Biochemist: The target is TraM, a transcriptional repressor from Agrobacterium fabrum, and the binder is a 91-residue miniprotein.

Target: MESEDATLTKKVELRPLVGLTRGLHPADLEKLTIDAIRAHRRLVEKADELFQALPESYKSGKEVGGPQHLCYIEASIEMHAQMSAVSTLISILGYIPNATVN

Starting binder: SVEKTLRRELEEIRKEDPELADELLEVVNKLMREALSNPYILHDARHEIRRIAKEHGMAKRVEFLLTIVSLLHQEINVMGLEEVEAEDEEQ

A model of the two together, with the target as the first chain:
């Protein structure tokens, strides 16, 4: 019961990361979190590009499937999976670091 | 608290450009309303946030907000089914 953080009572999607990061110095945890945010940024930009390239018929739901649509879906899967890791690391860290500032 | 961080960041932007902050808040509100029903809303919201910020000459100012918005979208989707299910169970 002791040391339970209020943020850790919230839903944490990737619970194994809690154990893997236990005992890390705060600076190391922040570095991991910033790197994860930057990785997510690259993935969302890839997914954005593939989304913008989709014909409007796919965006409206009139067409589904095929190589271009699946390529976008795969990028979206990677993007959302990475955000789950980012969200978990932020919960462990206790704040959202600003990865846009050096 | 993603929501708390979001409100704080929008308030900081408001200190620099109140009209920008109001326009960005409208996009965030649309994202929240459509998060569970529109599979593409994150892309649309990001596009609109970048467009609005560029029109105000503040394109780099919103990069942290874009991270927060992605987190908010994820949090709503993870939590949204749980809230709906809890309300339905009261029947």
């Amino acid at each position: 019961m002791e040391s339970e953080d209020a943020t850790l009572t919230k839903k944490v999607e990737l619970r194994p990361l809690v154990g893997l990061t236990r005992g890390l110095h705060p600076a190391d945890l922040e570095k991991l979190t910033i790197d994860a945010i930057r990785a997510h940024r690259r993935l969302v930009e890839k997914a954005d590009e593939l989304f913008q390239a989709l014909p409007e018929s796919y965006k409206s739901g009139k067409e589904v499937g095929g190589p271009q649509h699946l390529c976008y879906i795969e990028a979206s899967i990677e993007m959302h999976a990475q955000m789950s890791a980012v969200s978990t690391l932020i919960s462990i860290l206790g704040y959202i670091p600003n990865a846009t500032v050096n | 608290s993603v929501e708390k961080t979001l409100r704080r960041e929008l308030e900081e932007i408001r200190k620099e450009d109140p009209e920008l902050a109001d326009e960005l808040l409208e996009v965030v509100n649309k994202l929240m309303r459509e998060a569970l029903s529109n599979p593409y809303i994150l892309h649309d919201a990001r596009h609109e946030i970048r467009r609005i910020a560029k029109e105000h000459g503040m394109a780099k100012r919103v990069e942290f907000l874009l991270t927060i918005v992605s987190l908010l979208h994820q949090e709503i989707n993870v939590m949204g089914l749980e809230e709906v299910e809890a309300e339905d169970e009261e029947q």

Where do they meet?

Structural biologist: Mainly where the binder's third and fourth helices lie against TraM's helices and nearby loops, including the one bearing Ile96. All structures and outcomes here are computed, not measured.

Biochemist: Mutations are always in the binder. What does Gln74His do?

Structural biologist: Gln74, in helix 4, hydrogen-bonds to TraM's Glu13, His80 and Ser84 and touches Met83. Predicted affinity increases greatly, making this mutant the parent for further changes. Histidine keeps the Glu13 bond and rests against Glu13, Met83 and Ser84, while binder Glu63 gains a salt bridge to target Arg41. The ring's fit may matter more than the lost hydrogen bonds.

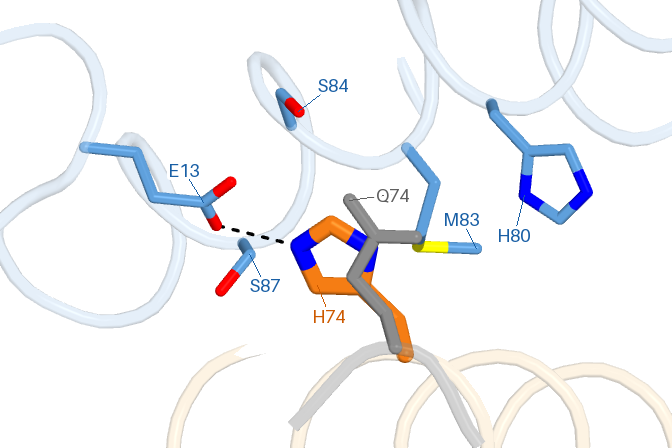
Gln74His, with the old side chain gray, the new one orange, and target Glu13, His80, Met83 and Ser84 blue. Dashes in these pictures mark polar contacts in a single prediction; the discussion ignores those that don't recur across predictions.

Biochemist: And Thr5Asp?

Structural biologist: Thr5, in helix 1, touches target Ile96. The mutation is predicted to be harmful and is dropped. Aspartate still reaches Ile96, but salt bridges to target Arg41 and Glu45 disappear elsewhere, so the cost may be indirect.

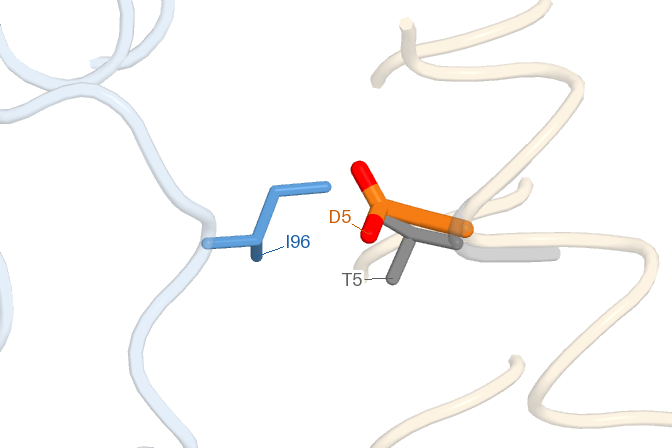
Thr5Asp beside target Ile96.

Biochemist: What about Glu3Leu + Thr5Asp?

Structural biologist: Unlike Thr5, Glu3 has no lasting target contact. The pair is slightly favored by the calculation and becomes the parent. Asp5 touches target Ile96, while Leu3 finds no steady partner. Leucine evidently offsets the aspartate's cost, though the contacts don't show how.

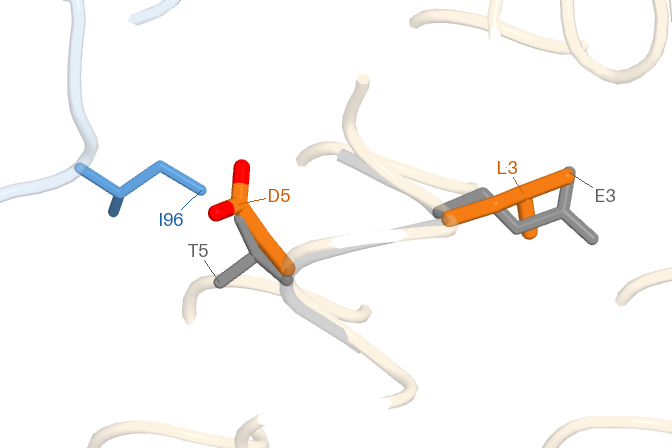
Glu3Leu + Thr5Asp with target Ile96.

Biochemist: How does His43Val + Arg50Lys + Ile68Tyr + Ser70Gln fare?

Structural biologist: In helix 3, His43 nestles against target Ala47 and Phe51 and hydrogen-bonds to Asp48 and Tyr72, while Arg50 pairs with target Glu45. Ile68 and Ser70, in helix 4, only graze TraM. Predicted affinity decreases sharply, so the parent stays. Tyr68 and Gln70 now meet target Ile96 and His40, but Lys50 loses the salt bridge and Val43 retains only Phe51. Losing histidine's hydrogen bonds is a plausible cause, though not isolated.

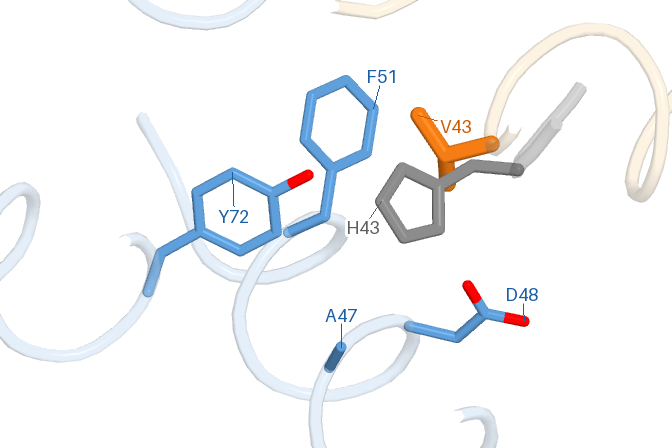
His43Val with target Ala47, Asp48, Phe51 and Tyr72.

Biochemist: And Arg50Lys + Ser70Ala?

Structural biologist: Arg50 bridges to target Glu45, and Ser70 brushes target His40 and Met83. The pair is predicted to be harmless, without displacing the parent. Both new side chains make only glancing contact, suggesting that this bridge and the serine hydroxyl are dispensable.

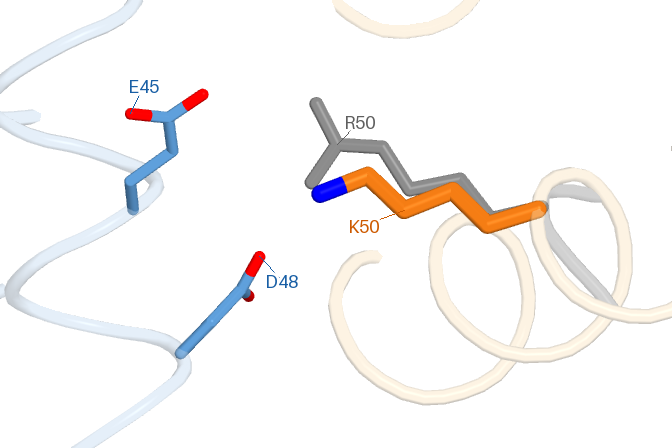
Arg50Lys near target Glu45 and Asp48.

Biochemist: What of Arg50Lys + Phe64Asn?

Structural biologist: Arg50 has that same bridge, and Phe64, in helix 4, lies on TraM's loop at Ile96 and Asn98. Predicted affinity is about unchanged, and the parent remains. Lys50 pairs with target Glu45 and Asp48, and Asn64 hydrogen-bonds to target Arg41, Asn98 and Thr100. Polar contacts may compensate for the lost aromatic packing.

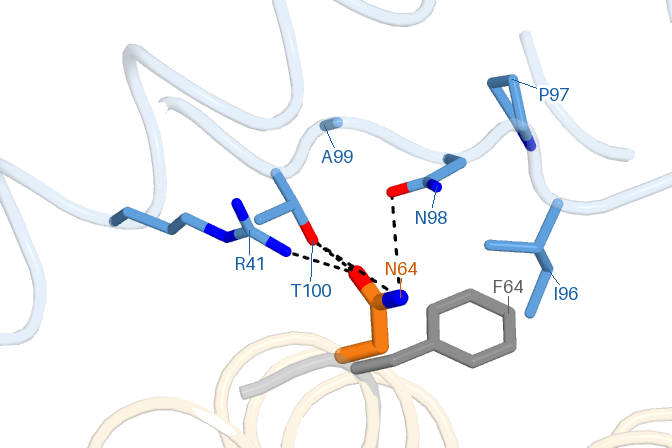
Phe64Asn with target Arg41, Ile96, Asn98 and Thr100.

Biochemist: How about Asp5Ile + Phe64Lys + His74Tyr + Glu87Asp?

Structural biologist: Asp5 and Phe64 share target Ile96, His74 bonds to target Glu13, and Glu87, in helix 5, has no steady partner. This mutant underperforms badly in silico and is discarded. Ile5 keeps its contact and Asp87 pairs with target Lys10, but Lys64 scarcely reaches the loop, and Tyr74 bonds to target Ser84 instead of Glu13. Either of those two shifts could be costly.

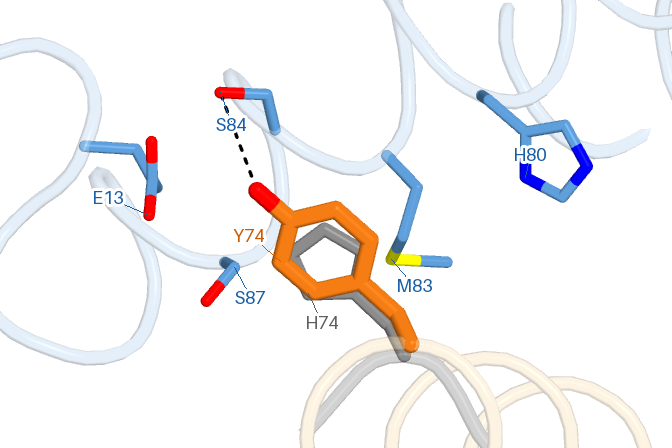
His74Tyr with target Glu13, Met83, Ser84 and Ser87.

Biochemist: And Glu63Tyr + His74Asn?

Structural biologist: Glu63 touches target Thr100, and His74 sits against target Glu13, Met83 and Ser84. The pair is expected to reduce affinity greatly, so it isn't kept. Tyr63 merely skims target Val101. Asn74 preserves the Glu13 bond but packs only against Met83, hinting that the bond alone is insufficient, although Tyr63 may share the blame.

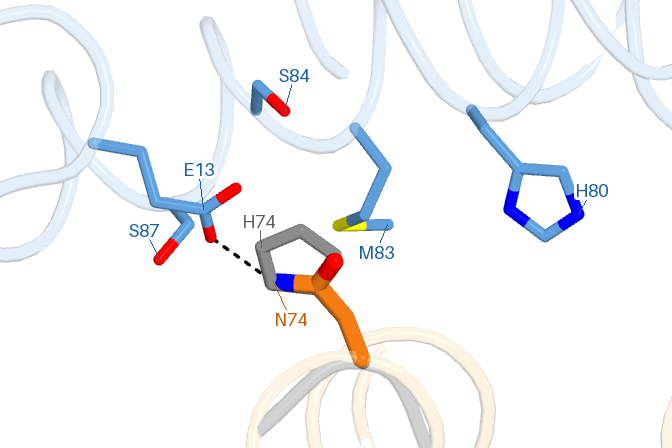
His74Asn with target Glu13, Met83 and Ser84.

Biochemist: What does Ser70Ala do alone?

Structural biologist: Ser70 lies just within reach of target His40 and Met83. Predicted affinity holds roughly steady, and the parent stands. Alanine touches them just as lightly, so the hydroxyl probably contributes little.

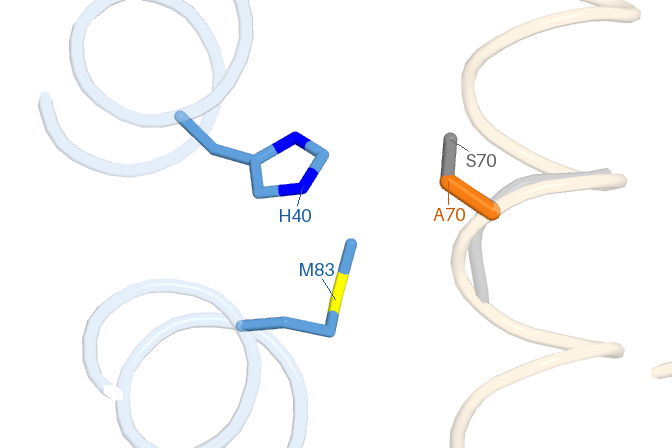
Ser70Ala near target His40 and Met83.

Biochemist: And Asp44Glu + Arg50Lys + Ser70Ala + Glu83Gly?

Structural biologist: Asp44 grazes target Phe51, Arg50 and Ser70 sit as before, and Glu83 has no stable contact. Predicted affinity increases slightly, giving a new parent. The longer Glu44 leans on Phe51, while the other three make little or no contact. Since Arg50Lys + Ser70Ala was neutral, Glu44's reach may explain the gain, but Gly83 can't be excluded.

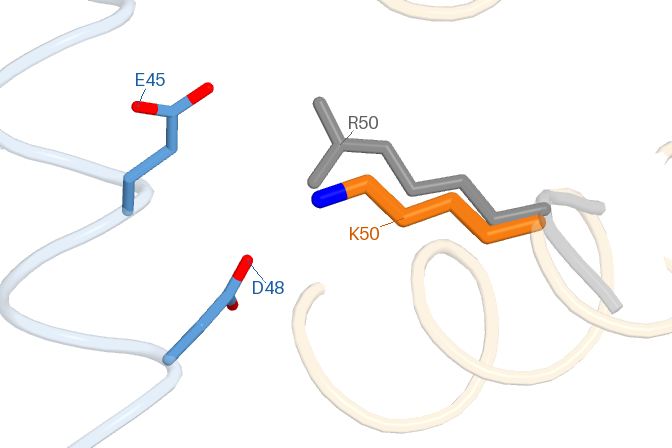
Arg50Lys with target Glu45 and Asp48.

Biochemist: What happens with Arg46His + Thr67Val?

Structural biologist: Arg46, in helix 3, lies on target Val44 and forms a salt bridge with Asp48. Thr67, in helix 4, touches target Ile37. The pair is disfavored by the calculation and set aside. Both packing contacts survive, but His46 trades the bridge for a hydrogen bond to target Glu45, and binder His43 loses its Asp48 bond too. Leaving that carboxylate without these partners probably hurts.

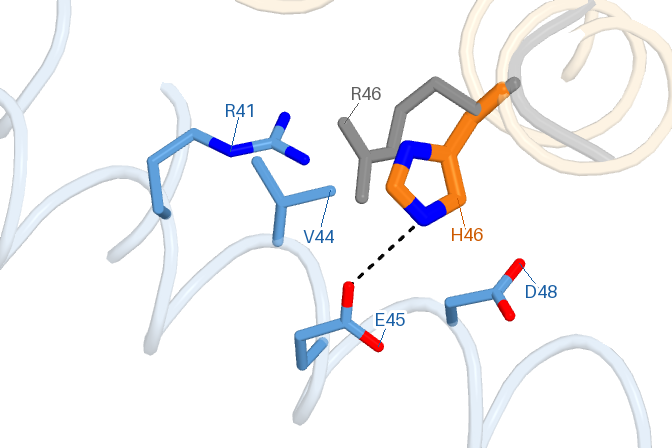
Arg46His with target Val44, Glu45 and Asp48.

Biochemist: And Asp5Ile + Glu87Tyr?

Structural biologist: Asp5 touches target Ile96, and in this parent Glu87 pairs with target Lys11. The calculation is essentially indifferent, so the parent stays. Ile5 keeps Ile96 and Tyr87 rests on target Lys10, suggesting that both positions are tolerant.

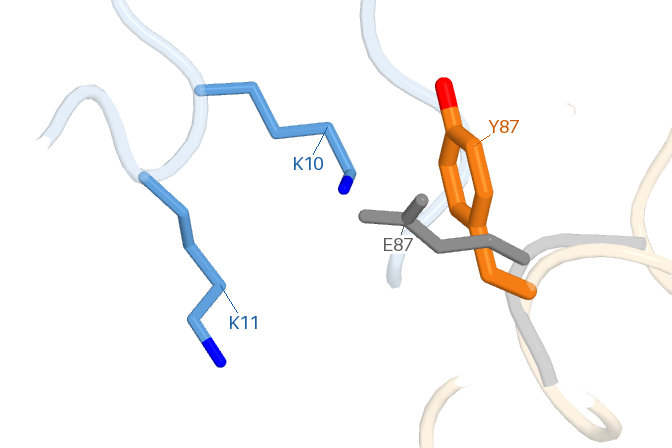
Glu87Tyr near target Lys10 and Lys11.

Biochemist: What about Tyr40Phe + Arg46Leu + His47Arg + His74Trp?

Structural biologist: Tyr40 lies against target Phe51, Lys59 and Tyr72, and His47 brushes target Gln52. Arg46 and His74 engage target Asp48 and Glu13, respectively. The mutant underperforms in silico and is dropped. Phe40 keeps its packing and Arg47 takes over the Asp48 bridge, but binder His43 loses its bond there. Trp74 packs more broadly without bonding to Glu13. The lost hydrogen bonds may outweigh the added surface.

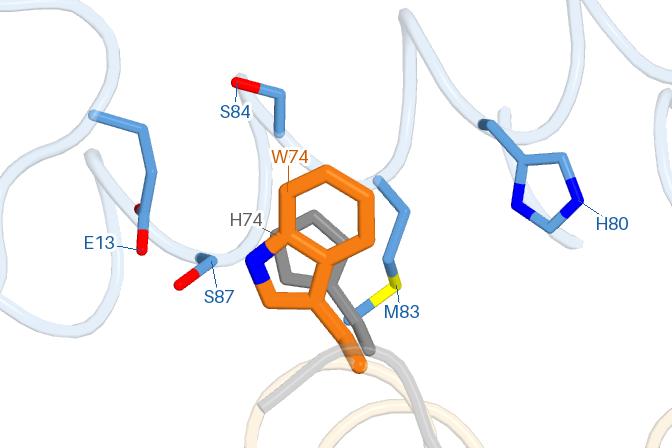
His74Trp with target Glu13, His80, Met83, Ser84 and Ser87.

Biochemist: And His47Phe + Thr67Asp?

Structural biologist: His47 skims target Gln52, and Thr67 touches target Ile37. The pair is expected to enhance affinity slightly and becomes the parent. Phe47 remains peripheral, whereas Asp67 keeps Ile37 and adds a salt bridge to target Arg41. That charge pairing is the likelier reason, though neither mutation appears alone.

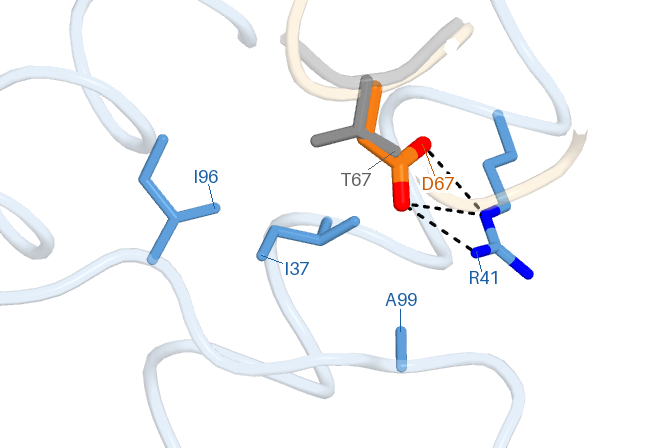
Thr67Asp with target Ile37 and Arg41.

Biochemist: How does Glu63Gly + Phe64Tyr fare?

Structural biologist: Glu63 now bonds to target Arg41 and Thr100, and Phe64 covers target Ile96, Pro97 and Asn98. Predicted affinity hardly moves, and the parent is retained. Gly63 gives up those bonds, but Tyr64 hydrogen-bonds to Ile96's backbone and, through its own backbone, to Thr100, perhaps balancing the loss.

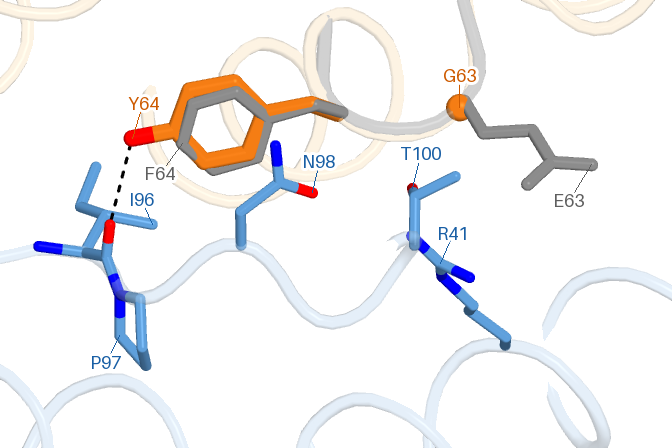
Glu63Gly + Phe64Tyr with target Arg41, Ile96, Asn98 and Thr100.

Biochemist: Which design comes out best overall?

Structural biologist: The one carrying Glu3Leu + Thr5Asp + Asp44Glu + His47Phe + Arg50Lys + Thr67Asp + Ser70Ala + Gln74His + Glu83Gly. It far outperforms the start in silico, with a confidently predicted interface.

Its sequence: SVLKDLRRELEEIRKEDPELADELLEVVNKLMREALSNPYILHEARFEIKRIAKEHGMAKRVEFLLDIVALLHHEINVMGLEGVEAEDEEQ

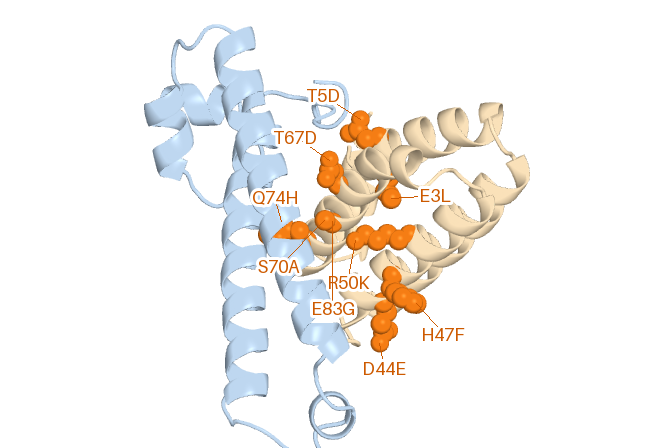
The final complex, with the target pale blue, the binder pale orange, and side chains that differ from the start as orange spheres.

Biochemist: So what does TraM want from a binder?

Structural biologist: The predictions most clearly favor histidine at binder position 74, bonding to target Glu13 while fitting against Met83 and Ser84. They also appear to favor His43 and Arg46 as partners for target Asp48 and, more tentatively, an acid at 67 facing target Arg41. Binder Tyr40, Leu42 and Leu71 supply hydrophobic packing around target Phe51, Met79 and Ile90, respectively. Position 64 seems to accept either an aromatic ring or a hydrogen-bonding amide, and 50, 70 and 87 allow some variation.

The calculations argue against tyrosine, tryptophan or asparagine at 74, valine at 43, histidine or leucine at 46, and lysine at 64, although each appears only alongside other mutations.